Designing a minibinder for the FAD-binding domain of pgmH

The target is the FAD-binding PCMH-type domain of the FAD-linked oxidoreductase pgmH from Aspergillus terreus.

Target sequence: SIRLATLVVYVEDEQDIVKCVEFVNKHYLDVAVCSHGRHSYHGASSSTGMVIDLGRMRRVSVDKEAMTVTAQGGCIARDVELPLEAEGLATVFGAVNETGIGGLTLGGGVGFLTGAHGLAADNLVSARMVLANGQVVTASDDENSDLFWAIRGAGPNFGIVTEFKYRVHKQ

Starting binder sequence: MNKFEIRISPSDPDIVEIRSEDGKKLRVRLETAEKNPERLKEFMELFLGVDISVELLKELLEILKEKR

Predicted complex (target, then binder):
């Protein structure tokens, strides 16, 4: 359970995450990722050497020209839906306002999340990630496409997504 | 160089909260911090940008342990 977590780090940007990954690699520490104290990634409610909490990484940017929205990995669906609604736009998060976008997009649960995962993953344009080796990459149909396919099937096992980009639609 | 605040968590007496003056935050179990204060110091320098000797860190942890 989380009550055995040894070090919880409240990261603010991608470079903080790189520092965390490099530190755990250097010191042979286990790592888990959570958002807002919620442990939906990897089923990681158990204690590890470090927990990276993405809850401060909630920035959202709407690009009406490209018809996309970019959201940091700590966002919940409501964080993304509200700015879109203000612009007359929508994406596929639907009625799942309180759920973290990482779980909705990458999967990790049964039932409700599986349904939402399918819809969110279908609209994913790209994901920016810190990999287990500390490298920062972008995965999309055109760049690191094998990774892009893999994350939509296996979820967060490949690294920590810092930023998701989704296709949006007029309401 | 950043200054920092260190305290026992209001929600859990076994947890130490450390905040830098620019607002970065980490939480660590008191037992874990005591077992390897050198490593905690290293991460505090890396992530929080603070400067602290391991001797001062140990002293602060002992004070916090007595006050929880």
């Amino acid at each position: 359970s989380i009550r055995l977590a040894t070090l919880v780090v409240y990261v603010e940007d991608e470079q903080d995450i790189v520092k965390c990954v490099e530190f755990v690699n250097k010191h042979y520490l286990d790592v888990a990722v959570c958002s807002h104290g919620r442990h939906s990634y990897h089923g990681a409610s158990s204690s590890t050497g470090m927990v990276i909490d993405l809850g401060r990484m909630r920035r959202v940017s709407v690009d009406k020209e490209a018809m996309t929205v970019t959201a940091q990995g700590g966002c919940i669906a409501r964080d993304v839906e509200l700015p879109l609604e203000a612009e007359g736009l929508a994406t596929v998060f639907g009625a799942v306002n309180e759920t973290g976008i990482g779980g909705l997009t990458l999967g990790g649960g049964v039932g409700f999340l599986t349904g939402a995962h399918g819809l969110a993953a279908d609209n994913l344009v790209s994901a920016r990630m810190v990999l287990a080796n500390g490298q920062v990459v972008t995965a999309s149909d055109d760049e690191n496409s094998d990774l892009f396919w893999a994350i939509r099937g296996a979820g967060p096992n490949f690294g920590i997504v810092t930023e998701f980009k989704y296709r949006v639609h007029k309401q | 160089m950043n200054k920092f605040e260190i305290r026992i968590s209001p929600s859990d007496p076994d947890i130490v909260e450390i905040r830098s003056e620019d607002g970065k935050k980490l939480r660590v179990r008191l037992e874990t911090a005591e077992k390897n204060p050198e490593r905690l110091k290293e991460f505090m320098e890396l992530f929080l940008g603070v400067d602290i000797s391991v001797e001062l860190l140990k002293e602060l942890l002992e004070i916090l342990k007595e006050k929880r």

All structures and binding outcomes here come from computation, and none has been measured.

Problem: With the starting binder as the reference, say whether its mutation F43D raises predicted binding.

Solution: It doesn't; it lowers it sharply. F43, on the binder's second helix, nestles against target V9, C20, F23 and M50. With aspartate there, the binder has no reliable modelled position on the target. A short, charged side chain probably cannot fill this nonpolar patch and is costly to remove from water.

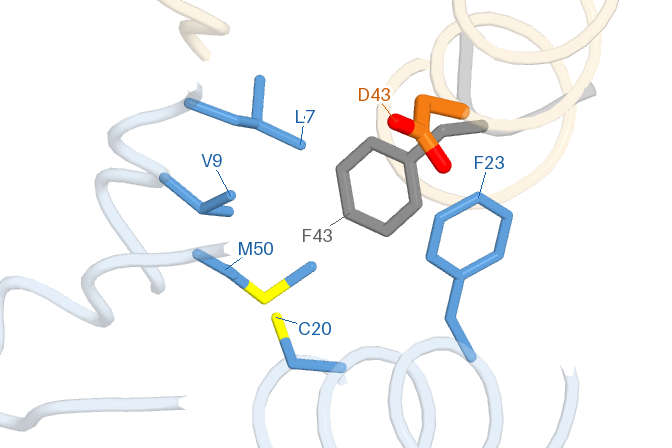
F43D laid onto the reference pose near target L7, V9, C20, F23 and M50, with the old side chain gray, the new one orange and target residues blue. Throughout, dashed lines are the polar contacts of just the one model drawn; the text goes by what most predictions agree on, which may be fewer bonds.

Problem: Does the L26Y mutant lose or gain affinity relative to the reference?

Solution: It is predicted to lose a great deal. L26, on the binder's third strand, rests against target L7, and the mutant finds no convincing fit. The neighboring binder residues pair with the target's backbone, so a bulky tyrosine may push the strands apart.

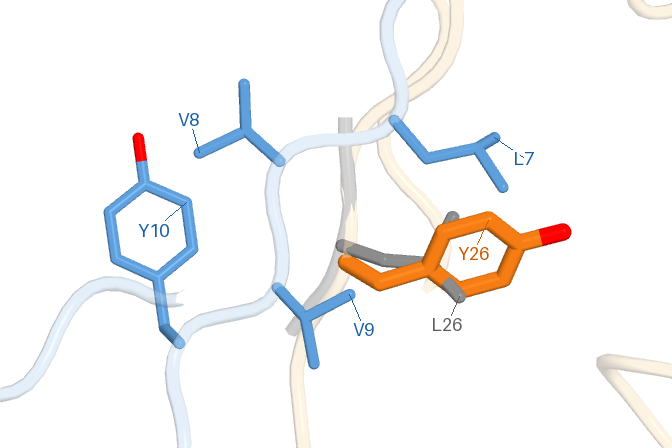
L26Y beside target L7, V8, V9 and Y10.

Problem: Would E42V hurt how this binder sticks to the target?

Solution: Yes, it's predicted to hurt. On the second helix, binder E42 lies against target F23, forms a salt bridge with target K26 and hydrogen-bonds to target H27. Valine keeps only the F23 contact, and binder F47 also slips away from target V11. Losing the carboxylate's polar interactions is the likely cost.

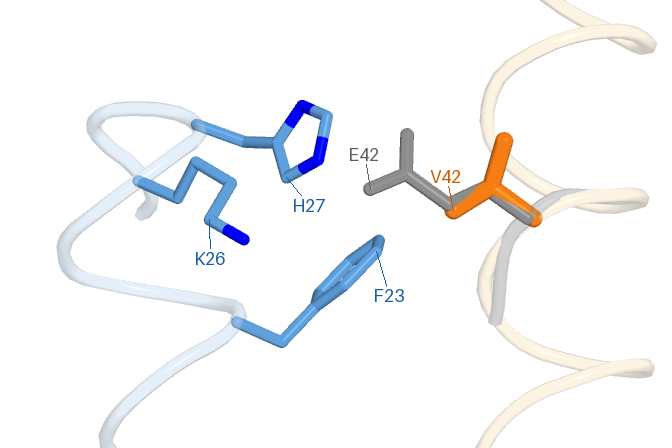
E42V beside target F23, K26 and H27.

Problem: Would F47L make the binder better?

Solution: Probably not; it looks far worse. F47, also on the binder's second helix, touches target V9, V11 and D16, while the leucine mutant cannot be placed with confidence. Leucine is still hydrophobic, which suggests that the ring's size or flat shape matters here.

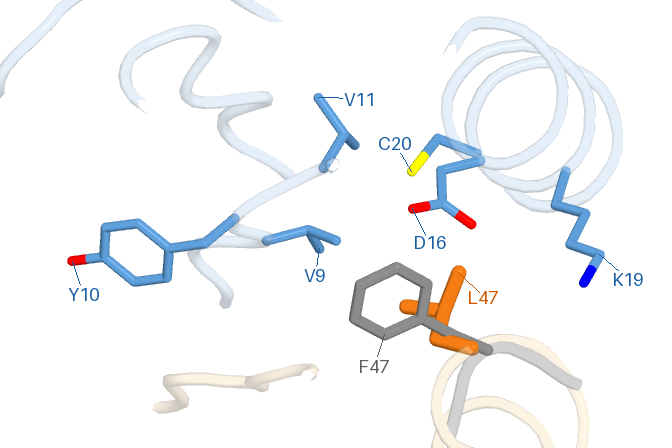
F47L laid onto the reference pose near target V9, Y10, V11, D16, K19 and C20.

Problem: Say whether L46Q raises predicted binding.

Solution: It doesn't; it lowers it. From the second helix, binder L46 leans on target K19 and F23, which glutamine only grazes. Elsewhere, binder L26 gains contact with target V9, and binder R29 stops packing against target T6. A polar amide probably suits the aromatic ring and the lysine's carbon chain less well than leucine does.

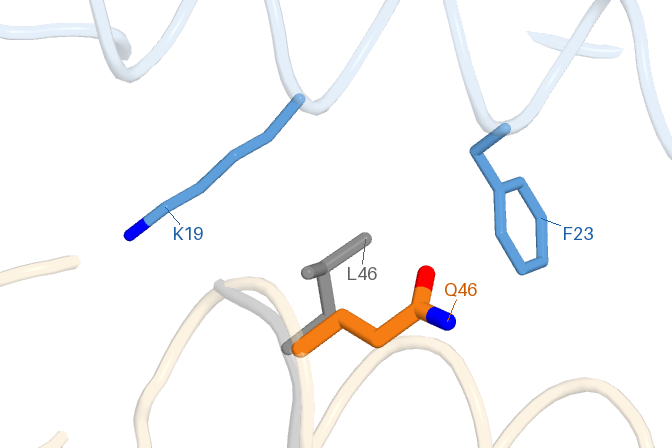
L46Q beside target K19 and F23.

Problem: Does the T32H mutant gain or lose affinity against the reference?

Solution: Neither gain nor loss is predicted. T32, on the binder's first helix, touches target T6. Histidine keeps that contact, adds a hydrogen bond to it and reaches target S47. However, packing is lost between binder R29 and target T6, and between binder F47 and target V11. These changes may cancel, and T32 stays.

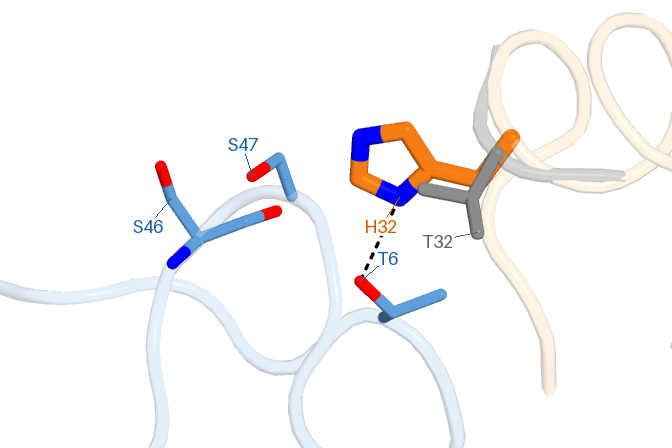
T32H beside target T6, S46 and S47.

Problem: Would L46N hurt the binder's hold on the target?

Solution: Yes, it's expected to hurt. Leucine's packing against target K19 and F23 gives way to a backbone hydrogen bond with K19, and binder F47 loses target V11. As with glutamine, a polar residue seems a poor substitute for nonpolar contact at this helix position.

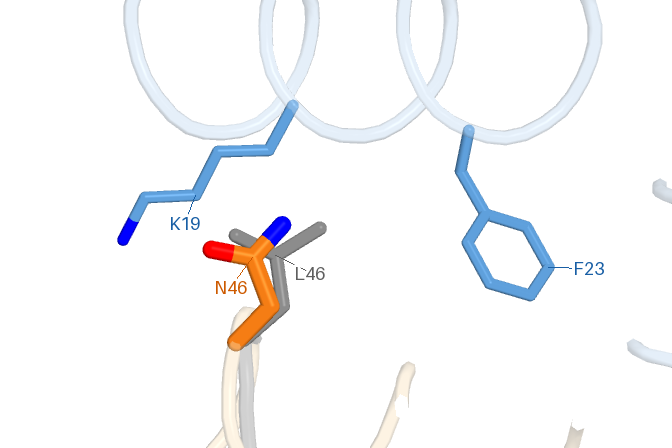
L46N beside target K19 and F23.

Problem: Would K25L make the binder better?

Solution: Probably not; it looks unchanged. On the third strand, binder K25 hydrogen-bonds backbone to backbone with target Y10 and also lies against it. Leucine does both, and binder L26 picks up target V9. The lysine's charge appears dispensable, but the reference keeps K25.

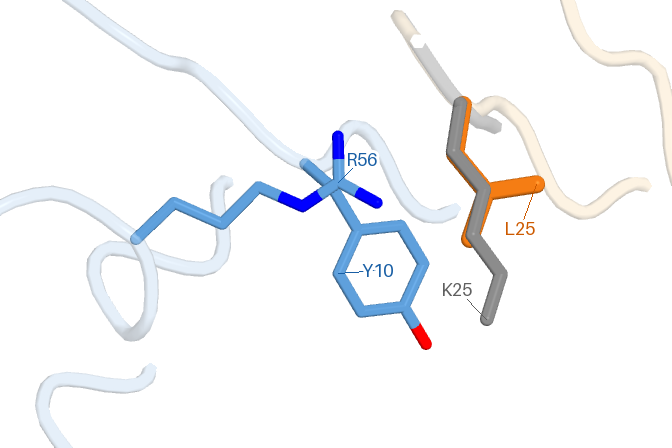
K25L beside target Y10 and R56.

Problem: Say whether R27T raises predicted binding.

Solution: It does, and this mutant becomes the reference. On the third strand, binder R27 shares a backbone hydrogen bond with target V8 and rests on target Y10. Threonine keeps only the hydrogen bond, and binder F47 loses target V11, so the contacts don't explain the gain. One possibility is that beta-branched threonine, which favors strands, steadies the pairing.

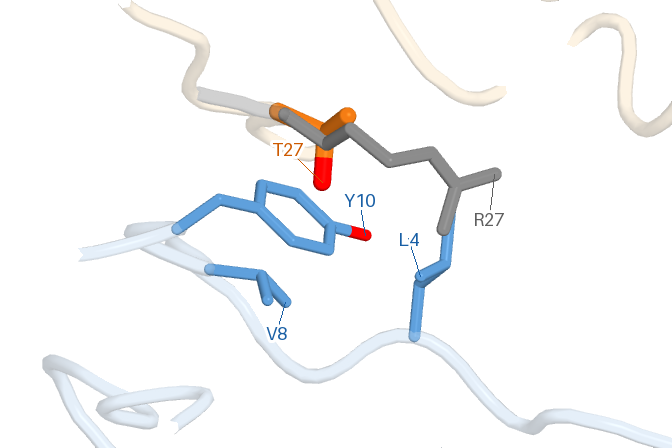
R27T beside target L4, V8 and Y10.

Problem: Does G23K lose or gain affinity relative to the reference, which now carries R27T?

Solution: Neither, by prediction, so G23 stays. This glycine on the binder's third strand makes a backbone hydrogen bond to target R56, and lysine does the same. The added side chain finds no new partner, which may be why it matters little.

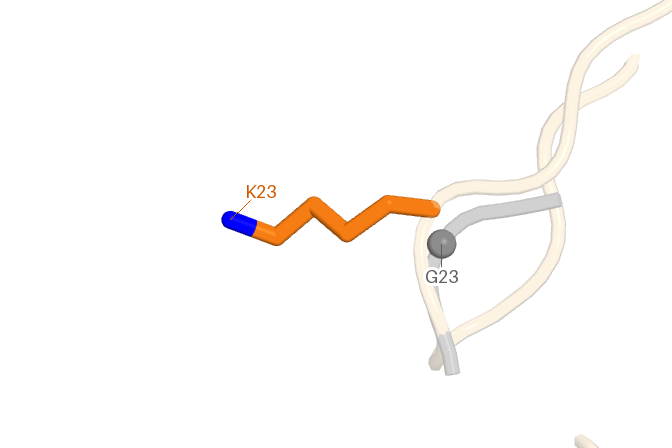
G23K, with no target residue near enough to be drawn.

Problem: Would F47Q hurt how the binder sticks?

Solution: Yes, it's predicted to hurt badly. In this reference, binder F47 sits against target V9 and D16, whereas the glutamine mutant has no dependable bound arrangement. Neither a smaller hydrophobic residue nor a polar one replaces phenylalanine, which strengthens the case for a large nonpolar ring.

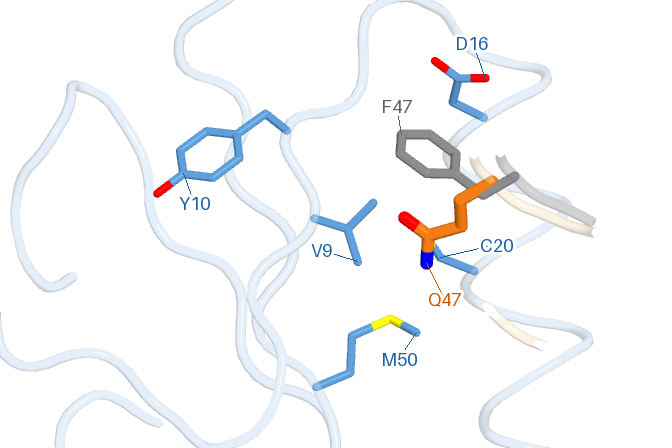
F47Q laid onto the reference pose near target V9, Y10, D16, C20 and M50.

Problem: Would R39L make the binder better?

Solution: Probably, yes; it is predicted to help, and it joins R27T in the reference. On the binder's second helix, both arginine and leucine contact target F23 and H27, so the partners alone don't explain the improvement. Leucine may cover these rings with less flexibility to lose and no charge to bury.

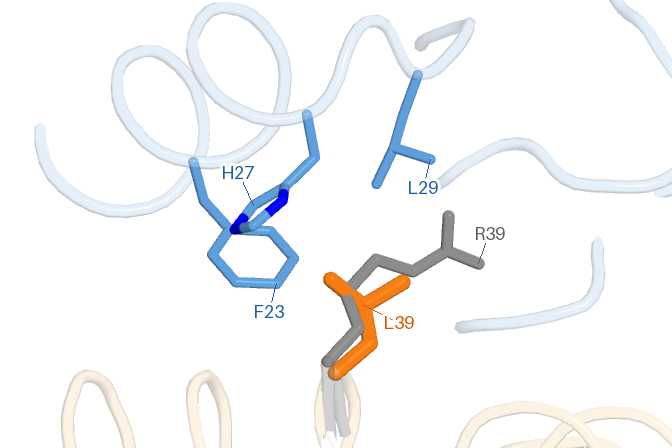
R39L beside target F23, H27 and L29.

Problem: Say whether I8L raises predicted binding over the R27T+R39L reference.

Solution: It doesn't; computed binding is flat. Position 8 is on the binder's first strand, where neither isoleucine nor leucine makes lasting contact with the target. The fold presumably tolerates this conservative swap, and I8 stays.

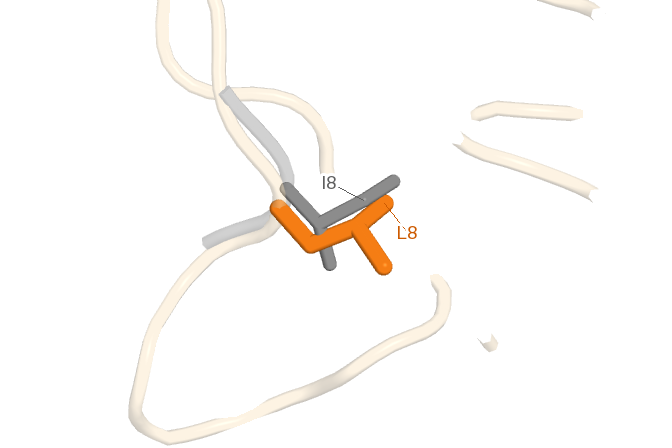
I8L, with no target residue near enough to be drawn.

Problem: Does the F43I mutant lose or gain affinity relative to the reference?

Solution: It is predicted to lose affinity. Of phenylalanine's target partners, isoleucine keeps F23 but gives up V9, C20 and M50, touching L7 instead. Binder L26 loses target L7, while binder E42 and F47 gain packing against target H27 and V11, respectively. The loss is milder than with aspartate, suggesting that isoleucine has suitable chemistry but too little reach.

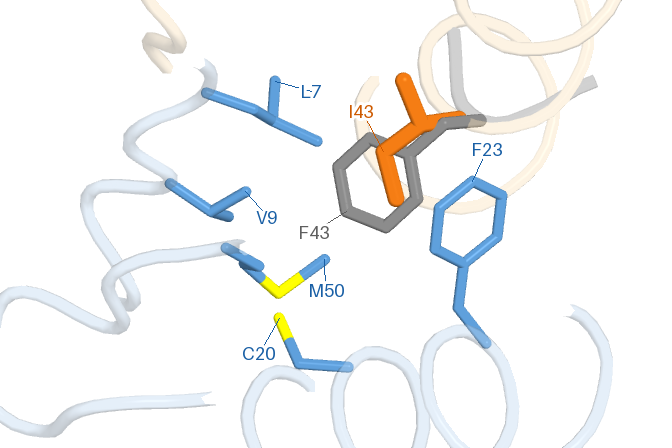
F43I beside target L7, V9, C20, F23 and M50.

Problem: Would L39N hurt the binder's grip on the target?

Solution: Yes, it's predicted to hurt. Binder L39 spans target F23 and H27, but asparagine touches only H27. Leucine and arginine both offer a stretch of hydrocarbon to F23, and asparagine is probably too short and polar to do so.

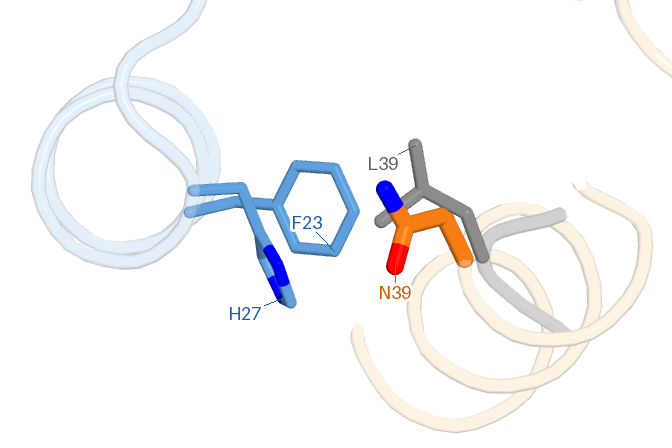
L39N beside target F23 and H27.

Problem: Would L26K make the binder better?

Solution: Probably not; it looks much worse. Binder L26 meets target L7 in the reference, but with lysine no trustworthy complex emerges. Burying a charge beside the paired strands is likely costly. Together with the tyrosine mutant, this suggests a position that needs both moderate size and nonpolar character.

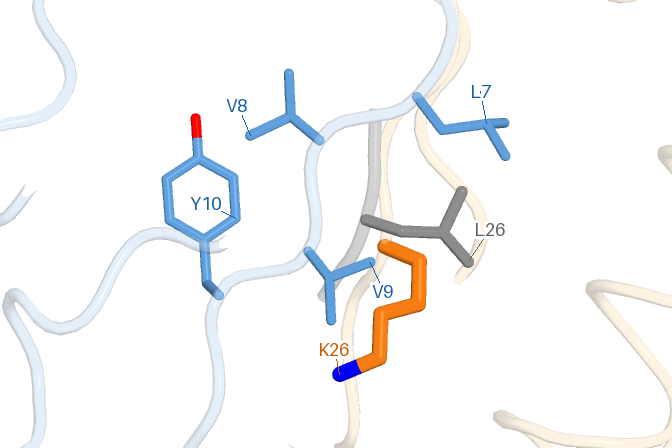
L26K beside target L7, V8, V9 and Y10.

The best design overall is R27T+R39L. It is predicted to bind far better than the starting binder, and its interface is modelled with confidence.

Final binder sequence: MNKFEIRISPSDPDIVEIRSEDGKKLTVRLETAEKNPELLKEFMELFLGVDISVELLKELLEILKEKR

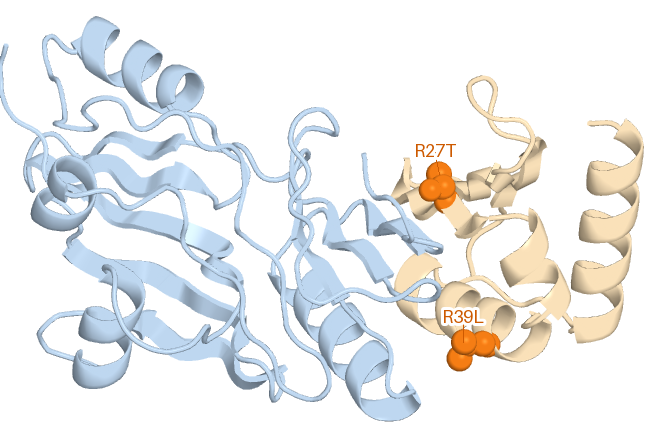
The whole final complex, with the target pale blue, the binder pale orange and the side chains changed by R27T+R39L as orange spheres.

For this target, the predictions favor a binder that pairs a strand with the target's backbone and lays a helix over the adjoining hydrophobic patch. Binder positions 25, 27 and 29 make backbone hydrogen bonds with target Y10, V8 and T6, while binder L26 and V28 rest on target L7. Threonine is preferred to arginine at 27, and leucine to tyrosine or lysine at 26. Binder positions 23, 25 and 32 tolerate the substitutions tried, as does position 8, which has no steady target partner.

On the binder's helix, the predictions favor phenylalanine at 43, against target V9, C20, F23 and M50, and at 47, against target V9 and D16. Leucines at 39 and 46 both cover target F23. Around this core, binder E42 is worth keeping for its bonds to target K26 and H27. Binder K24 forms a salt bridge with target D16, though no mutant tests its value.

The changes to avoid, according to the predictions, are a charge at binder position 26 or 43, a bulky ring at 26, smaller side chains at 43 or 47, polar amides at 39, 46 or 47, and loss of the carboxylate at 42.